# Tuning a minibinder against a Salinibacter ruber DUF2513 protein

A lone arginine stands out among the glutamates and aspartates of one site on the DUF2513 domain-containing protein from Salinibacter ruber. A 68-residue helical minibinder is modelled against this site. All structures and binding outcomes here are computational predictions, and none has been measured.

Target sequence: MERDMELVKEILAQLRDGNYHVEEEIDGHSEEKIIYHLKIMEENDLVDVNLSEVINTRTGKEKEWMVGAVGGLTWKGHEFLDAAEHSSAWQQAKDFVREQGSNVPFAVLQKMMMAYIKQEAGLS

Starting binder: QNYENVTDEDIEELIEKARQAIKKVKDKEKRYILFTKYVGLKAAFNKAGADLAEIYKDLLELIKAAKQ

Folding the sequences together gives this model.
Amino acid sequence: MERDMELVKEILAQLRDGNYHVEEEIDGHSEEKIIYHLKIMEENDLVDVNLSEVINTRTGKEKEWMVGAVGGLTWKGHEFLDAAEHSSAWQQAKDFVREQGSNVPFAVLQKMMMAYIKQEAGLS
Amino acid sequence: QNYENVTDEDIEELIEKARQAIKKVKDKEKRYILFTKYVGLKAAFNKAGADLAEIYKDLLELIKAAKQ
């Protein structure tokens, strides 16, 4: 499944606002897609979310992911979102992902956005 | 009592109605509590031998609580 950077930003914004059931809050994306993004964001230390795999025994023995305990954003998640809320810096990060492919690390994108923000403010 | 003929489609329709009602709750703590109950009812529906009448009743009560 390909990483959707707008969905990443929306998940971060929902969690900052205290809307911890993001898989139910967000429209326009499947629950499966939202949970996939929660998983990769948790693996990259942006969010504090417990995910559980459960078996749907009503319709078969299909495995489904379920969101458990939610701690919200990590420090890195807050910093990433703060940077992503600068529209020009965010556009630069999205353009880079589009040109380089979906495997650009979150840490690289954050560093790029912060460098862009510092340059615009005359700090570097 | 009037729920003895509840179908899967009835539950699925009510699940979406409950989600939309809870999304309108402005109190963050109440909204979180209601979504937690909602997720539990979805999980109950996904288990073999689910009591559809009881789940239907509980979903109606959830929607009512969201509108209070």

The arginine is target Arg58, on a loop with Asn56 and Thr57, just beyond a strand carrying Val54. Elsewhere on the site, target Tyr20 and His21 lead into the acidic run of Glu23, Glu24 and Glu25, with Asp27 and Glu31 nearby. The binder's second helix makes most of the contacts, helped by its first. Each variant is built on the current lead and compared with it, beginning with the starting binder.

## Variant 1

Two substitutions fall in the binder's second helix: arginine 31 to glutamine and threonine 36 to aspartate. Arg31 forms a salt bridge with target Glu25, and Thr36 hydrogen-bonds to target His21.

The pair is predicted to destabilize the complex and is dropped. The binder can no longer be placed reliably. Removing a positive charge and adding a negative one probably suits this acidic surface poorly, though the two effects cannot be separated.

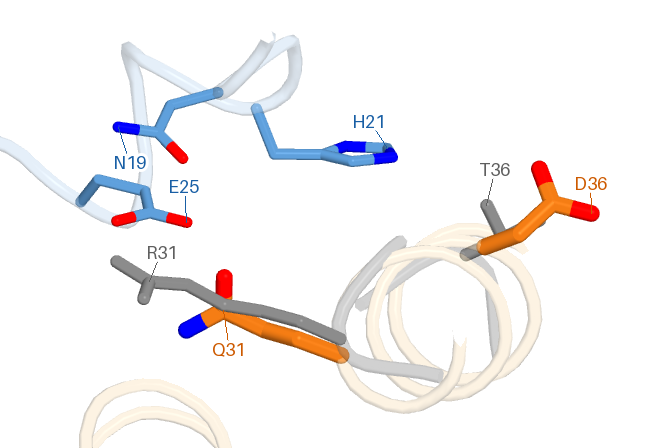
Arginine 31 to glutamine and threonine 36 to aspartate, with old side chains in gray, new ones in orange, and target Asn19, His21 and Glu25 in blue. The close-ups each come from a single predicted structure, whose polar contacts are dashed; the text follows the consensus of the predictions, so the two can differ.

## Variant 2

This variant changes phenylalanine 35 to glutamine and alanine 50 to glutamine. Phe35, in the second helix, lies against target His21, Glu24 and Glu25, while Ala50, in the following loop, only grazes target Arg58.

Destabilization is predicted, and the starting binder stays. Again no dependable binding arrangement emerges. Losing the broad aromatic face is a plausible cause, but Gln50 may contribute.

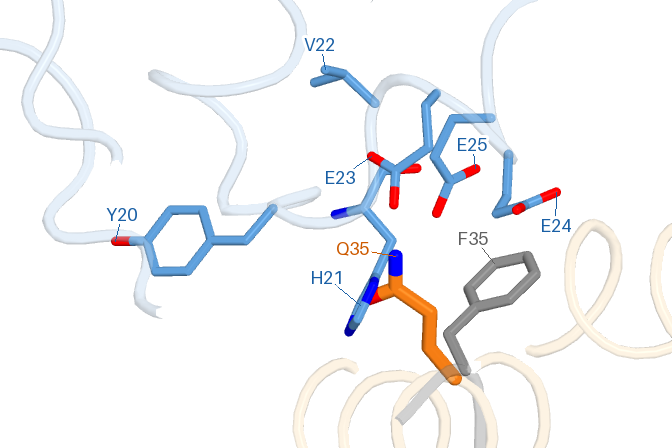
Phenylalanine 35 to glutamine, overlaid on the earlier design's pose, with target residues Tyr20 through Glu25.

## Variant 3

In the binder loop, the substitution is lysine 47 to tyrosine. The lysine brushes target Thr57 and Arg58.

Predicted stability is essentially unchanged, so the lead stands. Tyrosine makes the same glancing contact, suggesting that neither side chain contributes much in this setting.

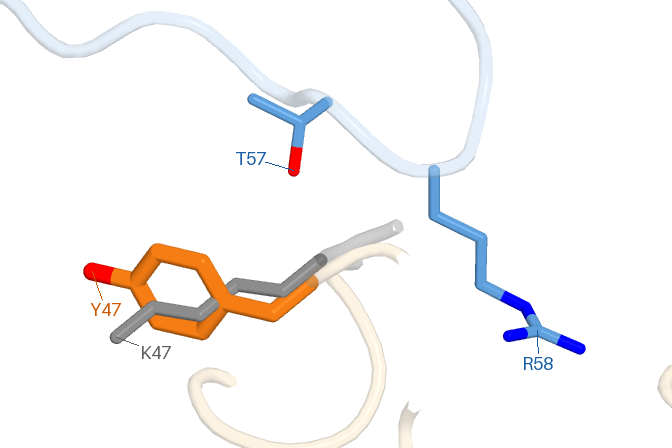
Lysine 47 to tyrosine beside target Thr57 and Arg58.

## Variant 4

Midway along the second helix, valine 39 to arginine lengthens a side chain that hardly reaches target His21, Glu23 and Glu24.

The substitution is predicted to stabilize the complex, and this variant becomes the current lead. Arg39 forms a salt bridge with target Glu23 and a hydrogen bond to the backbone of target Gly68. Its reach and positively charged tip probably let it use partners unavailable to valine.

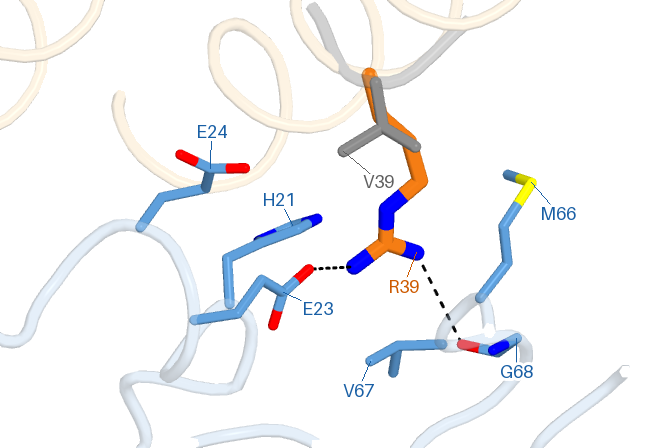
Valine 39 to arginine among target His21, Glu23, Glu24, Met66, Val67 and Gly68.

## Variant 5

Lysine 47 to phenylalanine revisits the loop residue at the fringe of target Thr57 and Arg58.

The complex is predicted to be about as stable as before, and Lys47 stays. The ring only skims the same residues, apparently finding nothing to grip. Elsewhere, binder Arg39 settles against target His21, while binder Lys28 loses its hydrogen bond to target Asn19.

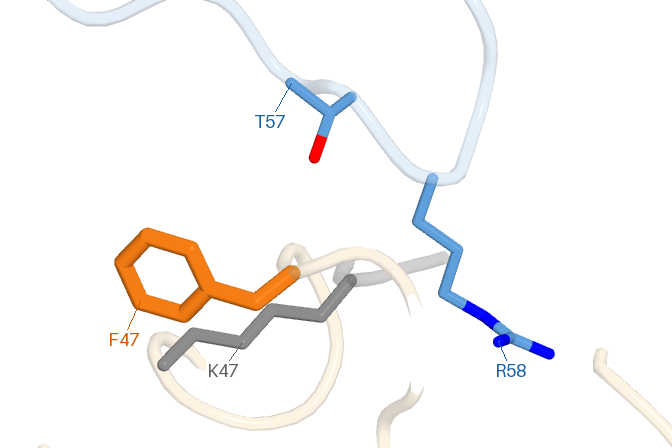
Lysine 47 to phenylalanine near target Thr57 and Arg58.

## Variant 6

The second helix takes two substitutions, tyrosine 38 to leucine and alanine 43 to tyrosine. Tyr38 rests against target Glu24 and hydrogen-bonds to it, whereas Ala43 has no consistent target contact.

Together they are predicted to stabilize the complex greatly, and both join Arg39 in the current lead. Leu38 still touches Glu24, without the hydrogen bond, and Tyr43 covers target Val54 and Met66. Binder Arg39 adds contacts with target His21 and the Tyr20 backbone, while binder Asn46 gives up contacts with target Asn56 and Thr57. Burying the nonpolar valine and methionine under a ring is a likely source of the gain, although neither substitution is tested alone.

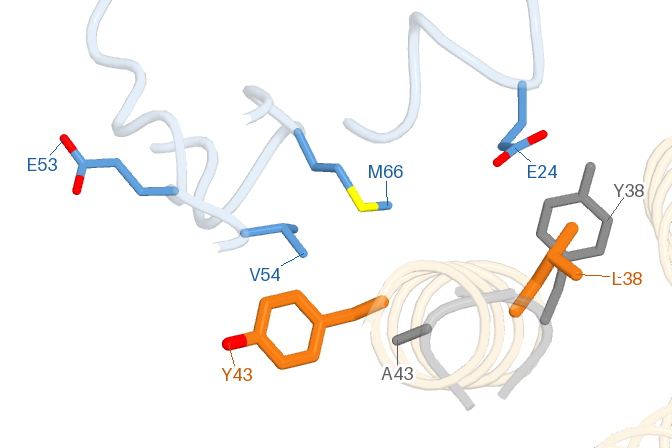
Alanine 43 to tyrosine and tyrosine 38 to leucine, with target Glu24, Glu53, Val54 and Met66.

## Variant 7

Phenylalanine 45 to glycine is paired with alanine 50 to valine. Phe45, late in the second helix, leans on target Arg58 and hydrogen-bonds to it through the binder backbone. Ala50 lies at that arginine's edge.

The prediction is a less stable complex, so neither is kept. Gly45 scarcely meets Arg58, Val50 has no lasting contact, and binder Ala48 loses its backbone hydrogen bond with target Asn56. Glycine removes contact surface and may loosen the helix, though valine could also disturb the loop.

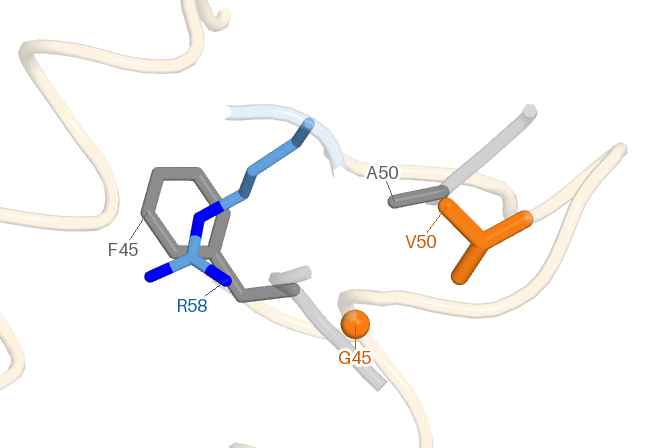
Phenylalanine 45 to glycine and alanine 50 to valine around target Arg58.

## Variant 8

Here lysine 47 to tyrosine accompanies leucine 52 to aspartate. In the current lead, Lys47 lightly touches target Val54, Asn56 and Arg58, and Leu52, in the third helix, sits against Arg58.

This combination is predicted to destabilize the complex severely and is discarded. The binder's position becomes uncertain. Since Tyr47 was neutral in the starting binder, suspicion falls on the aspartate, but this pair alone cannot settle the matter.

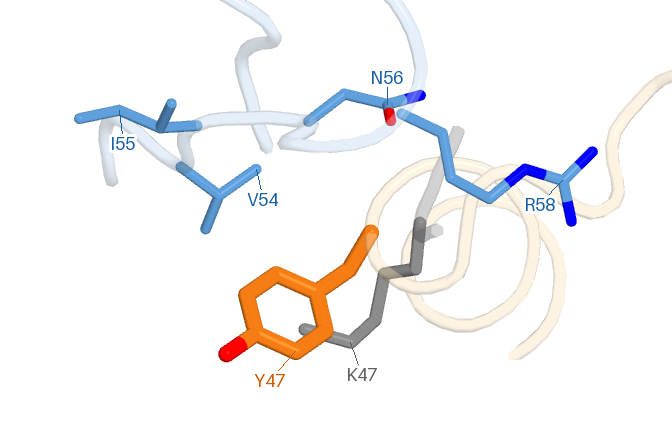
Lysine 47 to tyrosine with target Val54, Ile55, Asn56 and Arg58.

## Variant 9

Alanine 48 to tyrosine enlarges a binder loop residue that nestles against target Asn56 and shares a backbone-to-backbone hydrogen bond with it.

The larger residue is predicted to destabilize the complex, and alanine stays. Tyr48 loses the Asn56 contacts and only grazes target Thr57 and Arg58. Binder Tyr43 gains contacts with target Val67, but binder Asn46 leaves target Val54. A small side chain probably lets the two backbones approach closely enough to pair.

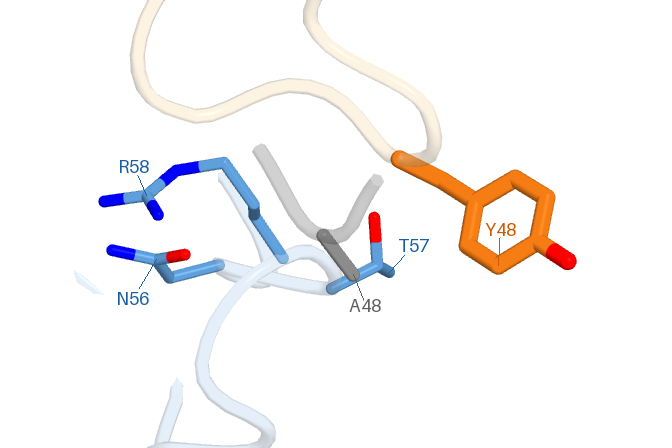
Alanine 48 to tyrosine beside target Asn56, Thr57 and Arg58.

## Variant 10

This variant combines isoleucine 15 to leucine with lysine 47 to tyrosine. Ile15, in the first helix, makes no regular target contact, and Lys47 skims target Val54, Asn56 and Arg58.

A loss of stability is predicted, leaving the lead in place. Leu15 remains off the interface, yet Tyr47 now lies against target Val54, Ile55, Asn56 and Met66 and hydrogen-bonds to target Glu64. Meanwhile, binder Arg39 exchanges its snug contact with target His21 for a hydrogen bond and loses the target Tyr20 backbone, and binder Thr36 loses its backbone bond to His21. The new contacts may come at the expense of older ones, or Leu15 may alter the binder's core. The contacts alone do not decide.

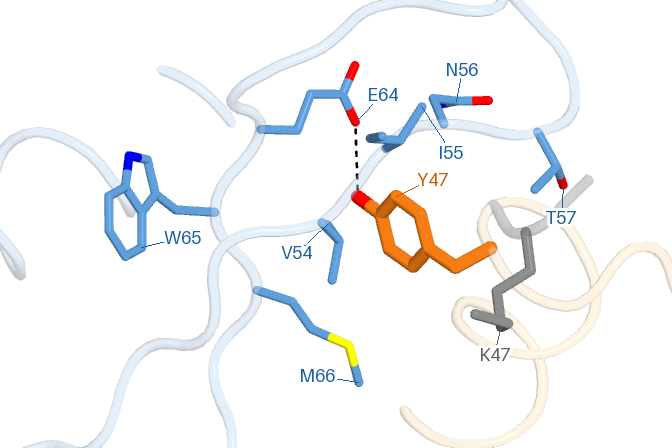
Lysine 47 to tyrosine among target Val54, Ile55, Asn56, Thr57, Glu64, Trp65 and Met66.

## Variant 11

Threonine 36 to glutamine alters a second-helix residue that hydrogen-bonds to target His21 through both side chain and backbone.

No appreciable change in stability is predicted, and Thr36 is retained. Glutamine preserves both kinds of bond, although binder Asn46 slips off target Val54. This position seems to accept neutral polar side chains of different lengths.

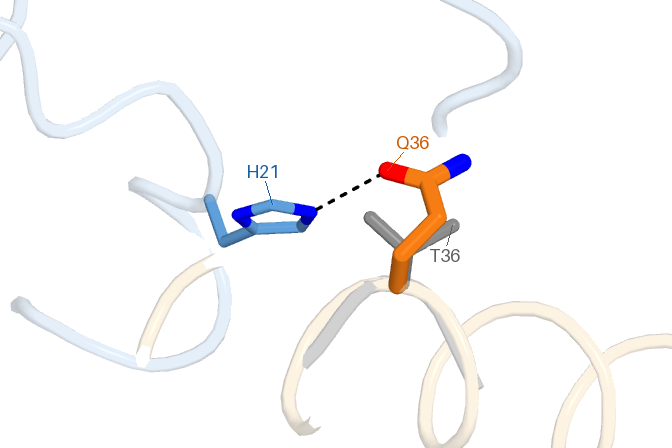
Threonine 36 to glutamine next to target His21.

## Variant 12

The substitutions are aspartate 10 to glutamate and alanine 48 to tyrosine. Asp10, in the first helix, has no persistent target partner, while Ala48 touches target Asn56 and pairs with its backbone.

They are predicted to destabilize the complex and are not carried forward. Glu10 stays clear of the target, and Tyr48 trades Asn56 for target Thr57. Binder Leu38 leaves target Glu24, and binder Asn46 loses target Val54 and its backbone bond with Arg58. Variant 9 suggests that the tyrosine could account for the outcome by itself.

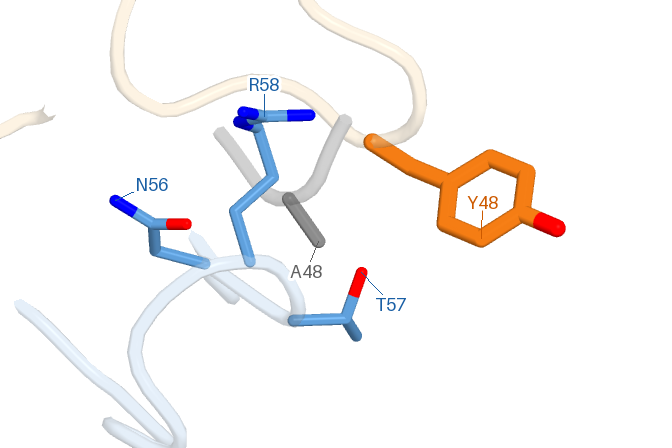
Alanine 48 to tyrosine with target Asn56, Thr57 and Arg58.

## Variant 13

Leucine 38 to isoleucine and tyrosine 43 to aspartate change the helix residues that contact target Glu24 and the target's Val54 and Met66, respectively.

A large destabilization is predicted, so Leu38 and Tyr43 remain. Ile38 hardly meets Glu24, and Asp43 keeps only a faint contact with Met66. Binder Asn46 also loses Val54 and Met66, and binder Ala48 its backbone bond with target Asn56. A short, charged side chain probably covers the nonpolar patch poorly, though the branching of isoleucine may share the blame.

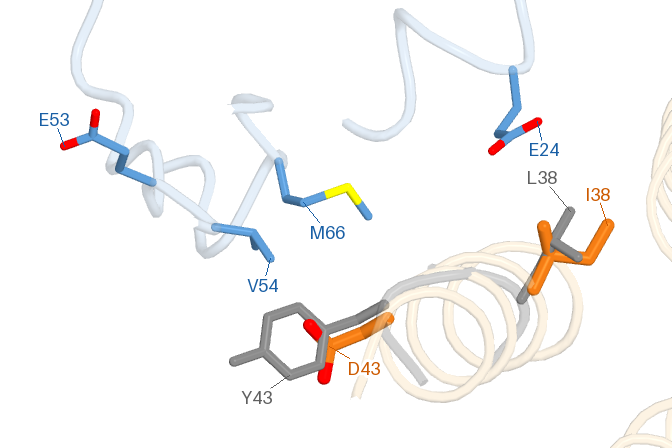
Tyrosine 43 to aspartate and leucine 38 to isoleucine, with target Glu24, Glu53, Val54 and Met66.

## Variant 14

Arginine 39 to glutamate comes with phenylalanine 45 to leucine. Arg39 forms a salt bridge with target Glu23, hydrogen-bonds to the backbones of target Tyr20 and Gly68, and touches target His21 and Val67. Phe45 engages target Arg58.

The pair is predicted to destabilize the complex sharply, and the lead is unchanged. Glu39 touches target Glu24 but sits close to the like charges of Glu23, Glu24 and Glu31. Leu45 preserves the Arg58 contacts. Repulsion and the loss of the arginine's bonds are therefore the likelier explanation, although the charge reversal is not isolated.

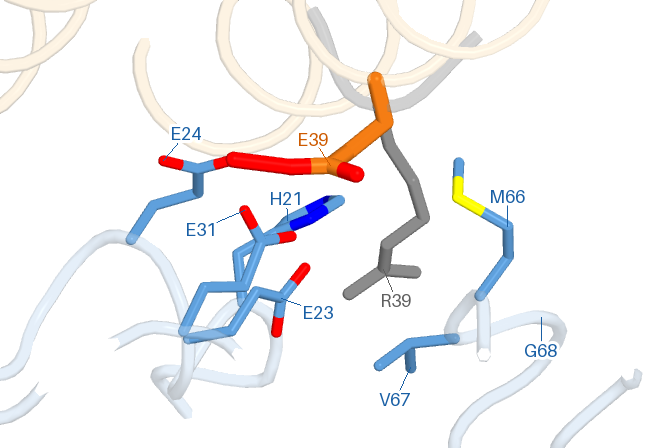
Arginine 39 to glutamate among target His21, Glu23, Glu24, Glu31, Met66, Val67 and Gly68.

## Variant 15

Lysine 42 to glutamate reverses a charge in the second helix, where the lysine forms salt bridges with target Glu24 and Glu31.

This single substitution is predicted to destabilize the complex greatly, and Lys42 stays. No trustworthy arrangement of the two proteins remains. Most likely, attraction to the target glutamates has turned into repulsion.

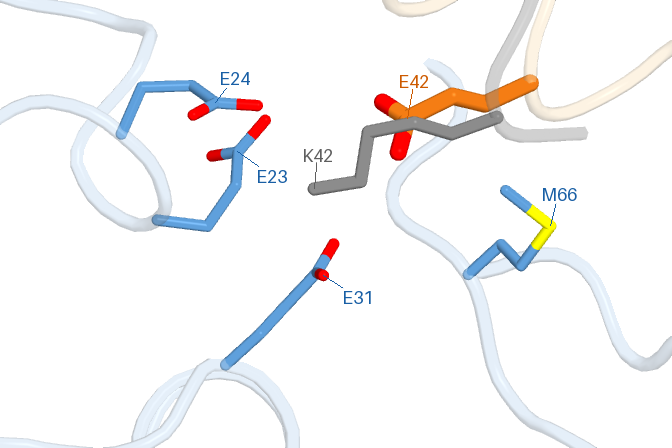
Lysine 42 to glutamate near target Glu23, Glu24, Glu31 and Met66.

## Variant 16

Leucine 52 to aspartate is now made alone, at the third-helix position that rests against target Arg58.

Severe destabilization is predicted, and the variant is set aside. The binder cannot be positioned with confidence, so this substitution would suffice to explain variant 8. A neighboring arginine does not guarantee a useful salt bridge. Aspartate may be costly to shield from water here, or may disturb the binder's helix.

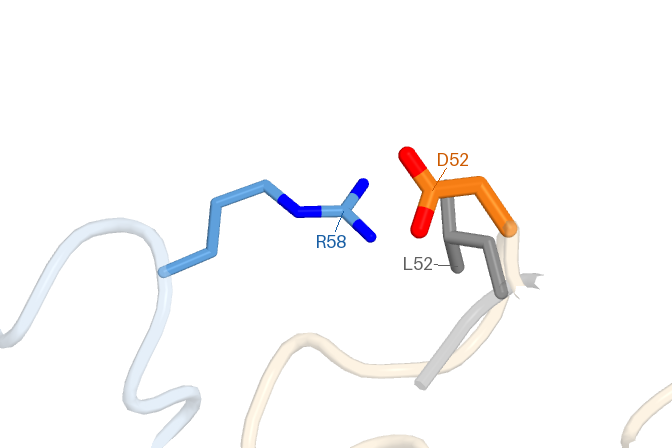
Leucine 52 to aspartate beside target Arg58.

## Variant 17

Leucine 52 to alanine trims the same nonpolar side chain from its contact with target Arg58.

The change is predicted to leave stability roughly where it was, and the lead keeps Leu52. Alanine only brushes the arginine, so leucine's contact appears dispensable. The aspartate's penalty probably comes from what it introduces, such as charge or a poor fit to the helix.

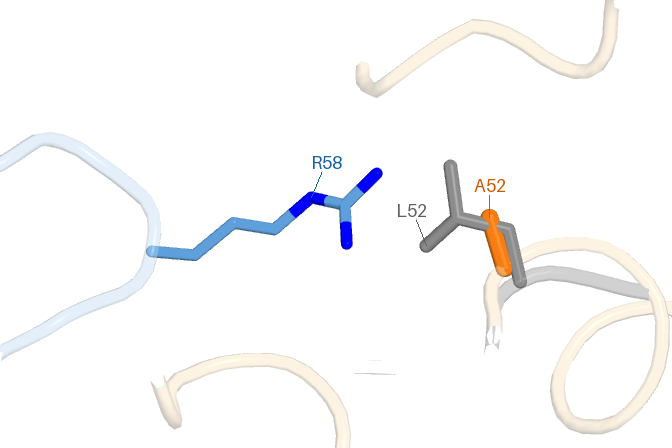
Leucine 52 to alanine beside target Arg58.

## Variant 18

In the first helix, the substitution is arginine 19 to tryptophan. Arg19 lies along target Glu24, hydrogen-bonds to its backbone and forms a salt bridge with target Asp27.

Tryptophan is predicted to destabilize the complex markedly and is not adopted. It keeps the Glu24 contacts and touches Asp27, but the salt bridge is gone, and binder Leu38 loses Glu24. Aromatic contact apparently cannot replace positive charge here, and the ring's bulk may add to the cost.

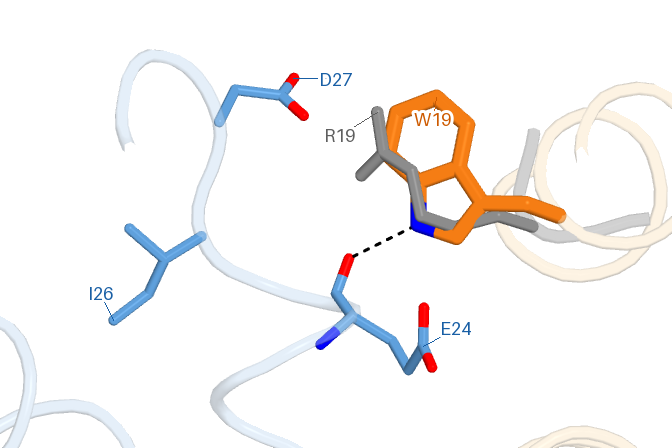
Arginine 19 to tryptophan with target Glu24, Ile26 and Asp27.

## The final design

The best design overall is variant 6, carrying tyrosine 38 to leucine, valine 39 to arginine and alanine 43 to tyrosine. Its interface is modelled with confidence, and its complex is predicted to be far more stable than the starting one.

Final binder: QNYENVTDEDIEELIEKARQAIKKVKDKEKRYILFTKLRGLKYAFNKAGADLAEIYKDLLELIKAAKQ

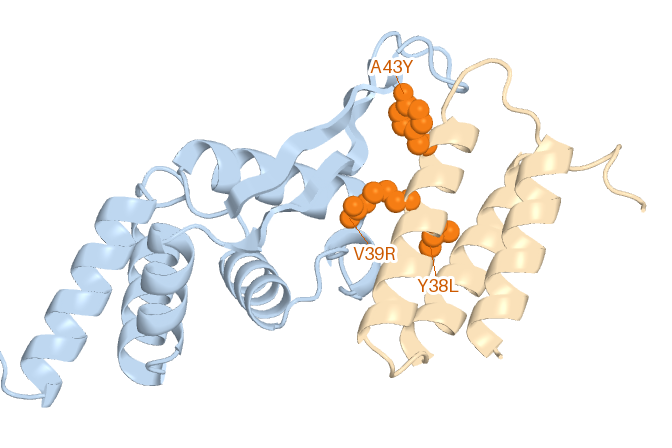
The whole final complex, with the target in pale blue, the binder in pale orange and the side chains that differ from the start as orange spheres.

## What this target wants from a binder

Above all, the predictions favor long, positively charged side chains facing the target's acidic residues: binder Arg19 at target Asp27, Arg39 at Glu23, and Lys42 at Glu24 and Glu31. Each is supported by a single substitution. Binder Lys23 and Arg31 fit the same pattern, without separate tests.

They also favor aromatic cover, with binder Tyr43 over target Val54 and Met66 and binder Phe35 against target His21, Glu24 and Glu25, alongside Leu38 at Glu24. This evidence comes from paired substitutions. Binder position 36 suits a neutral hydrogen-bonding partner for His21.

Near the target's Arg58 loop, the predictions favor a small residue at binder position 48 and a substantial nonpolar one at 45, while 52 accepts leucine or alanine. Rings at 47 bring no predicted benefit. The changes to avoid are negative charge at 42 or 52, and probably at 39 or 43, a bulky ring at 48, and trading the charge at 19 for aromatic surface.